# Designing an antibody Fv against an Acinetobacter DUF2846 domain-containing protein

Target, the DUF2846 domain-containing protein: MIRSGSLVLLSLLLTACGTPLSTYNKPSNLLFQQKDGNSNQVIHVYRDNKLCLNDDKNRQVCPINFYIDDFKAGTFYINNKANYYLKPDAYVLKVKSCKTECATYVFKLDLNNQLKAPDFKISIDENDKPFITQISTQGVS

Starting Fv, with heavy (HC) and light (LC) chains each numbered sequentially: VH: QVQLVQSGAEVKKPGASVKVSCKASGYDFAEHAMHWVRQAPGQGLEWMGYIYPGADLTKYNEKFRGKATMTSDTSASTAYMELSSLRSDDTAVYYCARLVSTDEEMDYWGQGTTVTVSS VL: DIVMTQSPSTLSASVGDRVTITCKASQDIQDELAWYQQKPGKAPKLLISDAKKLLSGVPSRFSGSGSGTEFTLTISSLQPDDFATYFCQQYFDSPGTFGQGTKLEIK

Predicted complex (target, then binder):
């Protein structure tokens, strides 16, 4: 007696529980991705490795949304990074995170006064409130 | 709940100016860009620009630079758009809008202000 | 500026029909496209964001598809409330431009 169908059930039983790591690999919903003659100023944005309280790297319920002049420009999990191509102008950068309530942080940027492409860090403080700060170039990289 | 309430219809002569108001309620007015969009009779929508009230930042579609001036009064939660040197082709409905910028993915529009420019 | 071209300009249909409205972008805009419905004398209403994401409270007969340069709004079974003008908008780059509109009329 030959049993030809038994192996299919074993493959289904090995399905992993939990969120795929690919969910956290890169930011989603990106804007400002096209460099051209007018949009030739780059900014570098990354989220550090600081987790919200009770999160872990395989189960994050606290992504940080990033906005340029109120346009949603990306959703950042820990260690995500993206570049944005902007016109030489002033902008409002905003980060927002919602857990039980939404919290925001606003940073004013003036690219007309920048000598080099600025780097920005997105992070969360000890109270699960998001913030964004420009990174110093004094040997911290 | 978010509401945007605009000033009433205006009839103007060529060469005059008009200032349209947009009063916001139900959200933090200073923390969101307010967009202005026009719609000429029987035509599509045209984005005119926005103001970010908390930063006193304005950006214009170049087509409307010099024609439109956008301002705000954060203490009154009110955005303004002034059109100068009106011509008959400025006849349109003018909307203020808070476009998609939140995780709730909702837009909010004023009811529109009809500006008619005629001799 | 990114040019958004809608087709058809006018569409006549009956209640119960399946209708399709197309929007073409002059360059790759990924999925940064919205669909709006506008009834006479009313402000536009957002139906779909990010090409395919149906907003809360919008009937499930509405759907969006496409990416890159070609996008489609589909109404699977037309209802009386759906006779309106429909606009696409790109928000990939400033200025966020609209298509010229598609007027959906009762046959």
């Amino acid at each position: 007696m030959i049993r030809s169908g038994s192996l299919v059930l074993l493959s289904l039983l090995l399905t992993a529980c939990g969120t795929p790591l690919s969910t956290y690999n890169k930011p989603s919903n990106l804007l400002f991705q096209q460099k051209d003659g007018n949009s030739n100023q780059v900014i570098h944005v990354y989220r550090d490795n600081k987790l919200c309280l009770n999160d872990d790297k395989n189960r994050q319920v606290c992504p940080i949304n990033f906005y340029i002049d109120d346009f949603k420009a990306g959703t950042f999990y820990i260690n995500n990074k993206a570049n944005y191509y902007l016109k030489p102008d002033a902008y409002v950068l905003k980060v927002k995170s919602c857990k039980t309530e939404c919290a925001t942080y606003v940073f004013k940027l003036d690219l007309n006064n920048q000598l080099k492409a600025p780097d920005f860090k997105i992070s969360i403080d000890e109270n699960d409130k998001p913030f964004i700060t420009q990174i110093s170039t004094q040997g911290v990289s | 709940q978010v509401q945007l309430v605009q000033s009433g219809a205006e009839v103007k002569k060529p060469g005059a100016s008009v200032k349209v108001s947009c009063k916001a309620s139900g959200y933090d007015f200073a923390e969101h860009a307010m967009h202005w969009v026009r719609q000429a009779p029987g035509q599509g929508l045209e984005w005119m620009g926005y103001i970010y009230p908390g930063a006193d930042l304005t950006k214009y579609n170049e087509k409307f630079r010099g024609k439109a001036t956008m301002t705000s009064d954060t203490s009154a939660s009110t955005a303004y758009m002034e059109l100068s040197s009106l011509r008959s082709d400025d006849t349109a409905v003018y909307y203020c809008a808070r476009l998609v910028s939140t995780d709730e993915e909702m837009d909010y529009w004023g009811q529109g202000t009809t500006v008619t420019v005629s001799s | 500026d990114i040019v958004m071209t809608q087709s058809p300009s006018t569409l006549s249909a009956s209640v119960g029909d399946r209708v399709t409205i197309t929007c073409k972008a002059s360059q790759d805009i990924q999925d940064e496209l919205a669909w709006y419905q506008q009834k006479p004398g009313k402000a536009p209403k957002l139906l779909i964001s990010d090409a395919k994401k149906l907003l809360s409270g919008v009937p499930s007969r509405f759907s969006g598809s496409g990416s890159g340069t070609e996008f489609t709004l589909t109404i699977s079974s037309l209802q009386p409330d759906d006779f309106a003008t429909y606009f696409c908008q790109q928000y990939f780059d400033s200025p966020g431009t609209f298509g010229q509109g598609t007027k959906l009329e009762i046959k």

Every structure and binding effect described here is a computed prediction, not a measurement.

## The CDR3 loops and the contacts at target D69 and D70

Problem: What happens when HC T102W and LC Y91N are made together in the CDR3 loops?

Solution: The calculation strongly disfavors this mutant against the starting design, our first reference. HC T102 only grazes target Y67, as LC Y91 does target L31. The mutant has no reliable modelled placement, so neither the added bulk nor the lost ring can be singled out.

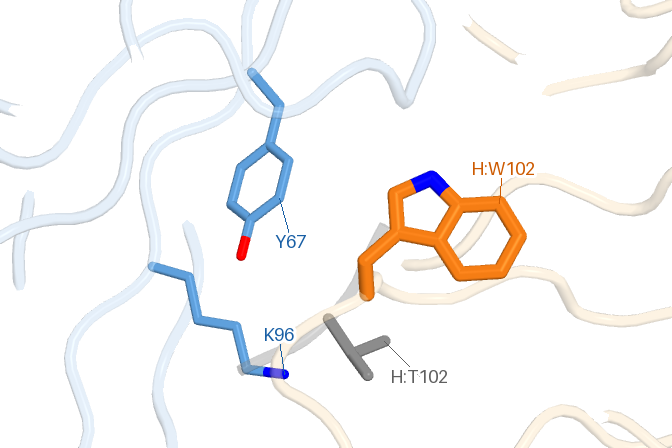
HC T102W near target Y67 and K96, with the old side chain gray, the new one orange and target residues blue. These views use one predicted model apiece and draw its polar contacts as dashes; the text counts only contacts that most of the models share.

Problem: How does HC A33G, in CDR-H1, affect binding?

Solution: The mutant is predicted to bind more weakly. HC A33 rests against target D70 and hydrogen-bonds to it through the backbone. Glycine removes the methyl group and may loosen the loop, though no dependable structure is available to check this.

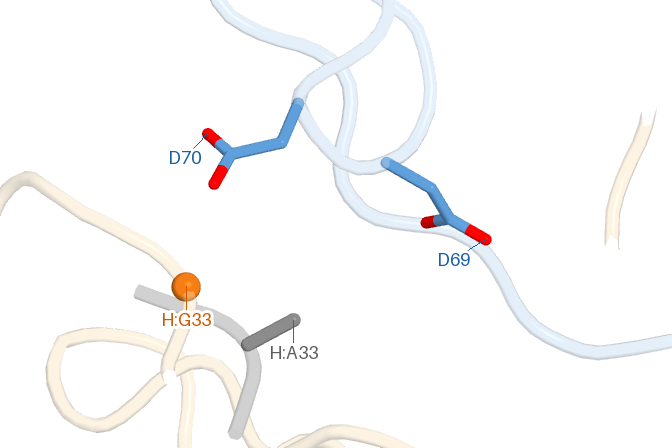
HC A33G beside target D69 and D70.

Problem: What follows from removing a CDR-H3 charge with HC E104N?

Solution: Predicted binding is essentially unchanged, and the reference stays. Neither side chain keeps a steady hold on the target, which suggests this charge matters little. Elsewhere, LC F92 loses its packing against target Q34.

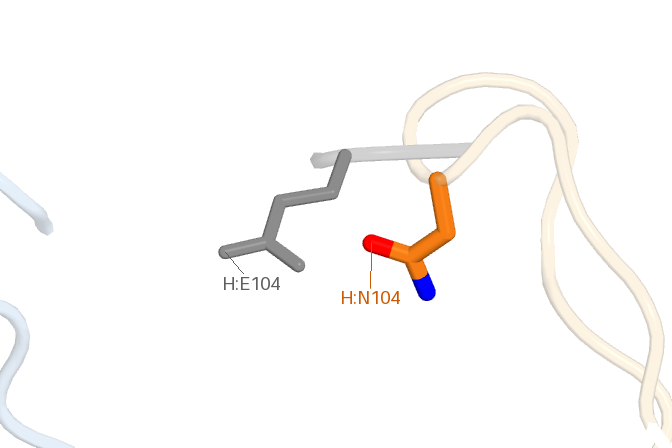
HC E104N, with no target residue close enough to draw.

Problem: HC K59R exchanges one positive side chain for another in CDR-H2. How does it fare?

Solution: It is predicted to bind far more weakly. HC K59 forms a salt bridge with target D69, hydrogen-bonds to the backbone of target A90 and lies against target Y91. Arginine's broader tip may not fit this arrangement, but the mutant's pose is too uncertain to tell.

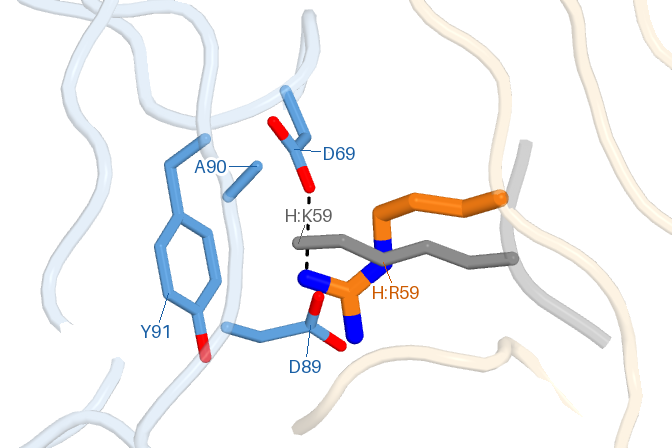
HC K59R among target D69, D89, A90 and Y91.

## The light-chain loops and CDR-H2

Problem: What is the effect of pairing LC E32K in CDR-L1 with LC S94V in CDR-L3?

Solution: The pair is favored by the calculation and becomes the reference. LC K32 keeps the glutamate's packing against target L31 and adds a hydrogen bond to target N29. Where LC S94 only brushes target K87, valine packs against target F71, a suitably nonpolar partner. HC D103 also gains contact with target Y67. Either substitution, or both, could supply the benefit.

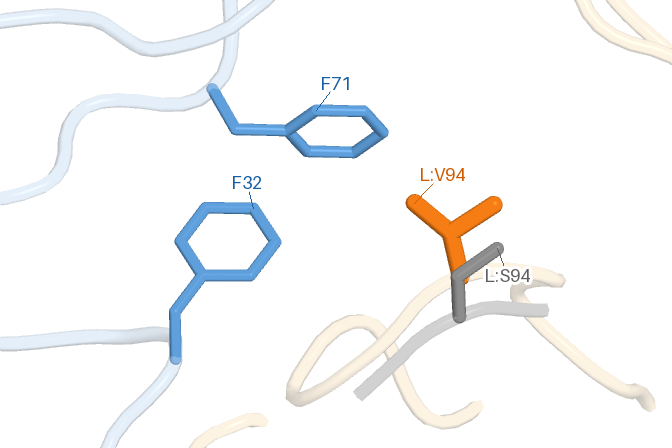
LC S94V with target F32 and F71.

Problem: HC Y52W in CDR-H2 and HC T102Y in CDR-H3 both add bulk. What results?

Solution: Predicted binding is weaker. HC Y52 sits against target D69, D70 and V92; tryptophan gives up D69 and reaches target K94 and V106. HC Y102 packs against target K72, which threonine hardly reaches. Although HC K59 gains packing with target D69, the backbone hydrogen bond from HC A33 to target D70 disappears, a loss that may outweigh the added contact.

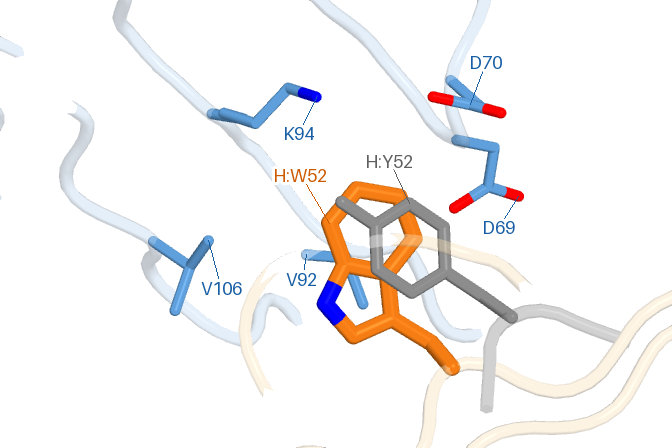
HC Y52W with target D69, D70, V92, K94 and V106.

Problem: What does a positive charge at the same CDR-H2 position, HC Y52K, do?

Solution: The calculation heavily disfavors it. Lysine might seem a natural partner for target D69 and D70, but it lacks the flat ring that covers them and target V92. That shape probably matters, although the mutant yields no trustworthy pose.

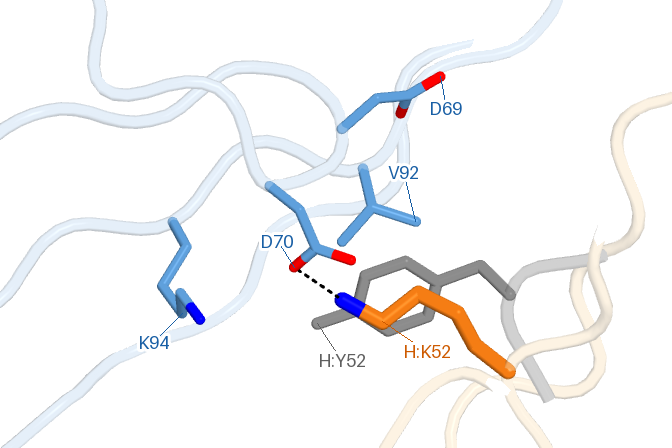
HC Y52K near target D69, D70, V92 and K94.

Problem: How does LC F92N, in CDR-L3, compare with the reference?

Solution: It is predicted to bind more tightly and is carried forward. Phenylalanine leans on target Q34, whereas asparagine only skims target L31, F32 and Q34. HC L57 also loses contact with target V92. These changes do not explain the gain.

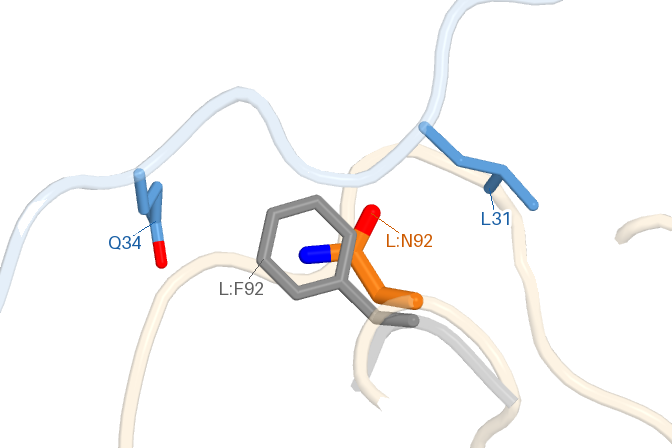
LC F92N near target L31 and Q34, with the old binder laid onto the new pose.

Problem: Within CDR-H2, what comes of combining HC Y52D and HC A55F?

Solution: Much weaker binding is predicted, so neither is kept. HC F55 packs against target V106, where alanine only grazes target V92 and K108, but HC D52 retains none of the tyrosine's steady contacts. HC H35 gains a hydrogen bond to target D70, while HC H32 and A33 lose theirs and HC E31 loses its backbone bond to target K94. Replacing a ring with an acid beside two target aspartates plausibly unsettles the region.

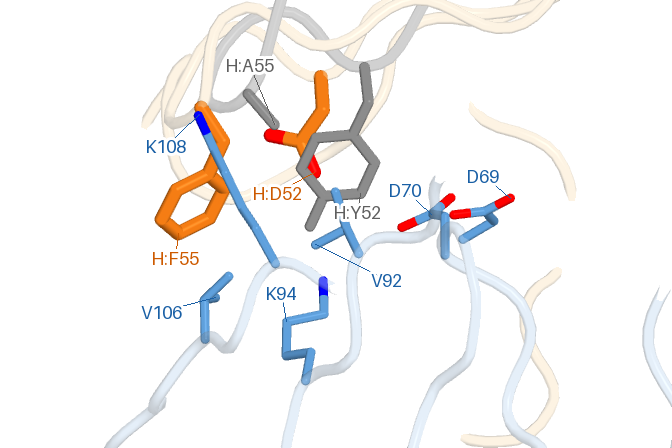
HC Y52D and HC A55F with target D69, D70, V92, K94, V106 and K108.

Problem: What about HC A55F together with its neighbor substitution HC G54V?

Solution: The calculation favors this mutant, which becomes the reference. HC G54 has no steady contact, but valine meets target V92 and V106. HC F55 spreads across target V92, V106, F107 and K108, and HC E31 gains a hydrogen bond to target T104. Covering this largely nonpolar strand surface is the likely benefit, though the credit cannot be divided. The result also points toward HC Y52D as the previous mutant's liability.

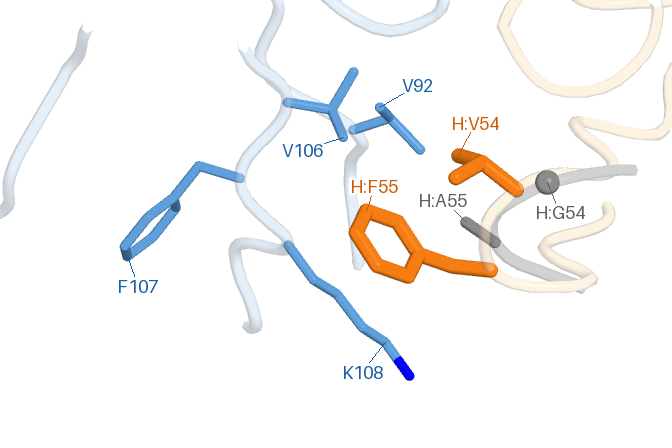
HC G54V and HC A55F with target V92, V106, F107 and K108.

## CDR-H1 and the surroundings of target D70

Problem: HC H32F swaps one ring for another in CDR-H1. What is the outcome?

Solution: This mutant is disfavored by the calculation. Histidine hydrogen-bonds to target D70; the phenyl ring cannot, and makes only glancing contact with target D70 and K94. HC Y52 picks up hydrogen bonds to both, but HC A33, Y50 and V54 each lose packing. The site appears to prefer a polar ring.

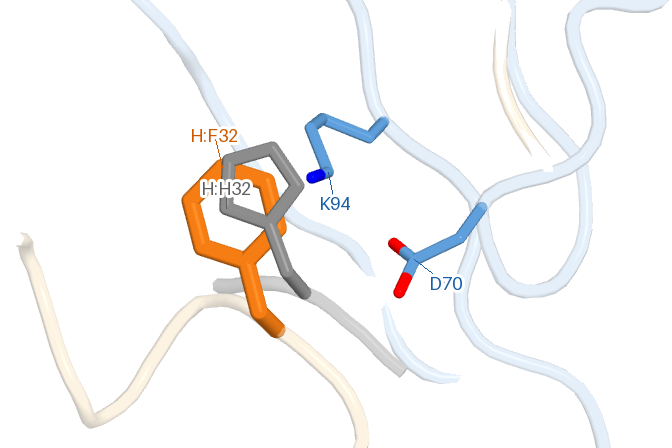
HC H32F beside target D70 and K94.

Problem: How does HC A33G behave in the present reference?

Solution: Once more, it is predicted to bind more weakly. Glycine keeps the backbone hydrogen bond to target D70 but loses alanine's packing there. Despite some new contacts elsewhere, HC H32 loses its bond to target D70, and HC Y50 and Y52 stop packing against target F71 and D69, respectively. The methyl group seems to help seat its neighbors.

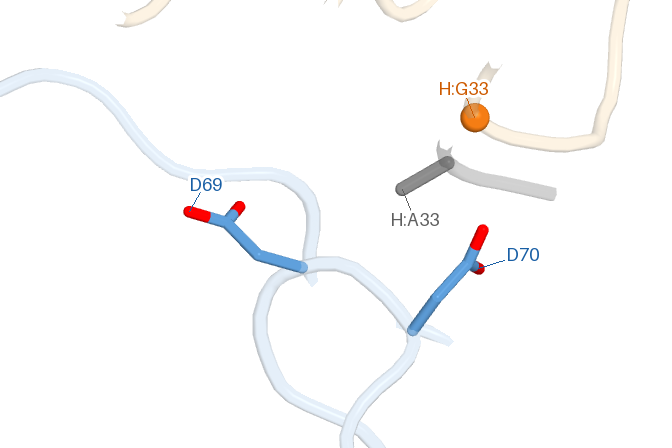
HC A33G next to target D69 and D70.

Problem: What does shortening a CDR-H1 acid with HC E31D do?

Solution: The calculation is about neutral, and the reference keeps glutamate. Aspartate preserves the backbone hydrogen bond to target K94 and trades a hydrogen bond with target T104 for a salt bridge to K94, which HC Y52 now bonds to as well. The exchanges apparently balance.

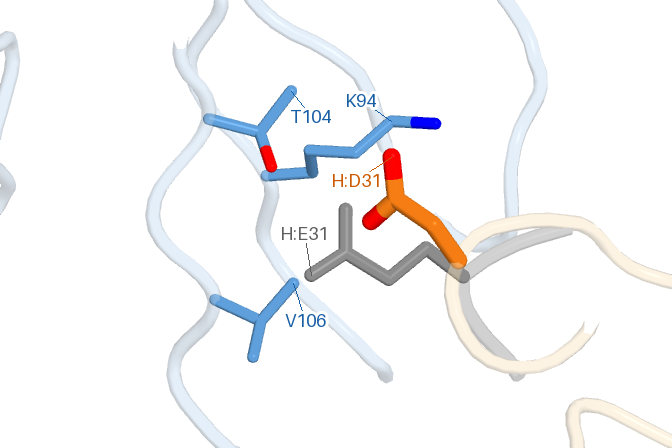
HC E31D with target K94, T104 and V106.

Problem: What happens when HC A33G is joined by LC K52D in CDR-L2?

Solution: Together they are strongly disfavored by the calculation. HC G33 again holds target D70 only through its backbone, and HC H32, Y50 and V54 lose contacts with target D70, F71 and V92, respectively. The penalty exceeds that of HC A33G alone, implicating the charge reversal. Contacts do not show why, since neither residue at LC position 52 steadily touches the target.

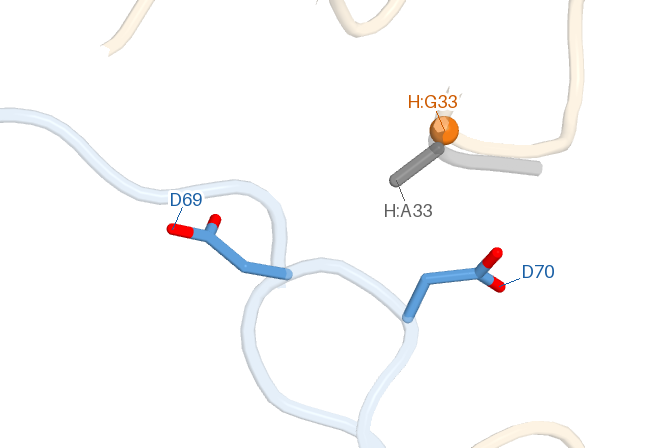
HC A33G in the double mutant, with target D69 and D70.

Problem: How does HC Y52D fare alongside LC G96P in CDR-L3?

Solution: The mutant is predicted to bind more weakly than the reference. Unlike glycine, LC P96 packs against target F71, which HC W47 now meets too. HC D52, however, keeps only target V92 of the tyrosine's partners. HC E31 loses its hydrogen bonds to target K94 and T104, and HC H35 replaces HC H32 in bonding to target D70. Losing the tyrosine probably dominates, but proline is not tested alone.

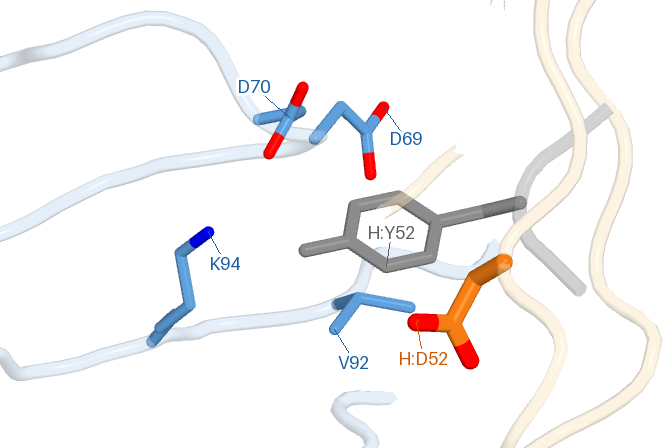
HC Y52D with target D69, D70, V92 and K94.

## The whole interface

The best design carries HC G54V and A55F with LC E32K, F92N and S94V, and is predicted to bind far more tightly than the starting Fv.

Its sequence: VH: QVQLVQSGAEVKKPGASVKVSCKASGYDFAEHAMHWVRQAPGQGLEWMGYIYPVFDLTKYNEKFRGKATMTSDTSASTAYMELSSLRSDDTAVYYCARLVSTDEEMDYWGQGTTVTVSS VL: DIVMTQSPSTLSASVGDRVTITCKASQDIQDKLAWYQQKPGKAPKLLISDAKKLLSGVPSRFSGSGSGTEFTLTISSLQPDDFATYFCQQYNDVPGTFGQGTKLEIK

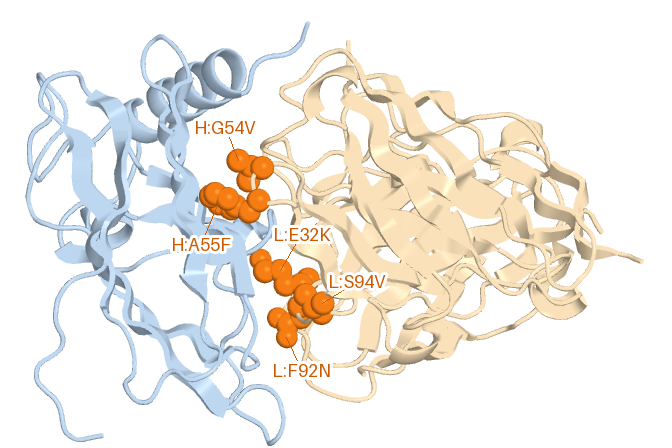
The final complex, with the target pale blue, the binder pale orange and side chains that differ from the start as orange spheres.

In this confidently modelled complex, the heavy chain carries most of the interface. Around target D69, D70 and F71, the predictions favor keeping a hydrogen-bonding histidine at HC 32, alanine at HC 33, tyrosine at HC 52 and lysine at HC 59. HC 31 accepts either acid near target K94. HC Y50 engages target D69 and F71, HC S101 pairs with the backbone of target K72, and HC D103 forms a salt bridge with target K96, though no mutant tests these binder positions.

Around that core, the predictions favor nonpolar side chains at HC 54 and 55 together, covering target V92 and V106. On the light chain they favor lysine at LC 32 beside target L31, paired with valine at LC 94 against target F71, and the smaller, polar asparagine at LC 92.

The predictions argue against a charge at HC 52, arginine at HC 59, glycine at HC 33 and phenylalanine at HC 32. Large aromatics at HC 102 are also disfavored, though only tested in pairs. Overall, they favor adding nonpolar contact at the edges while preserving the hydrogen bonds and close fit around target D69 and D70.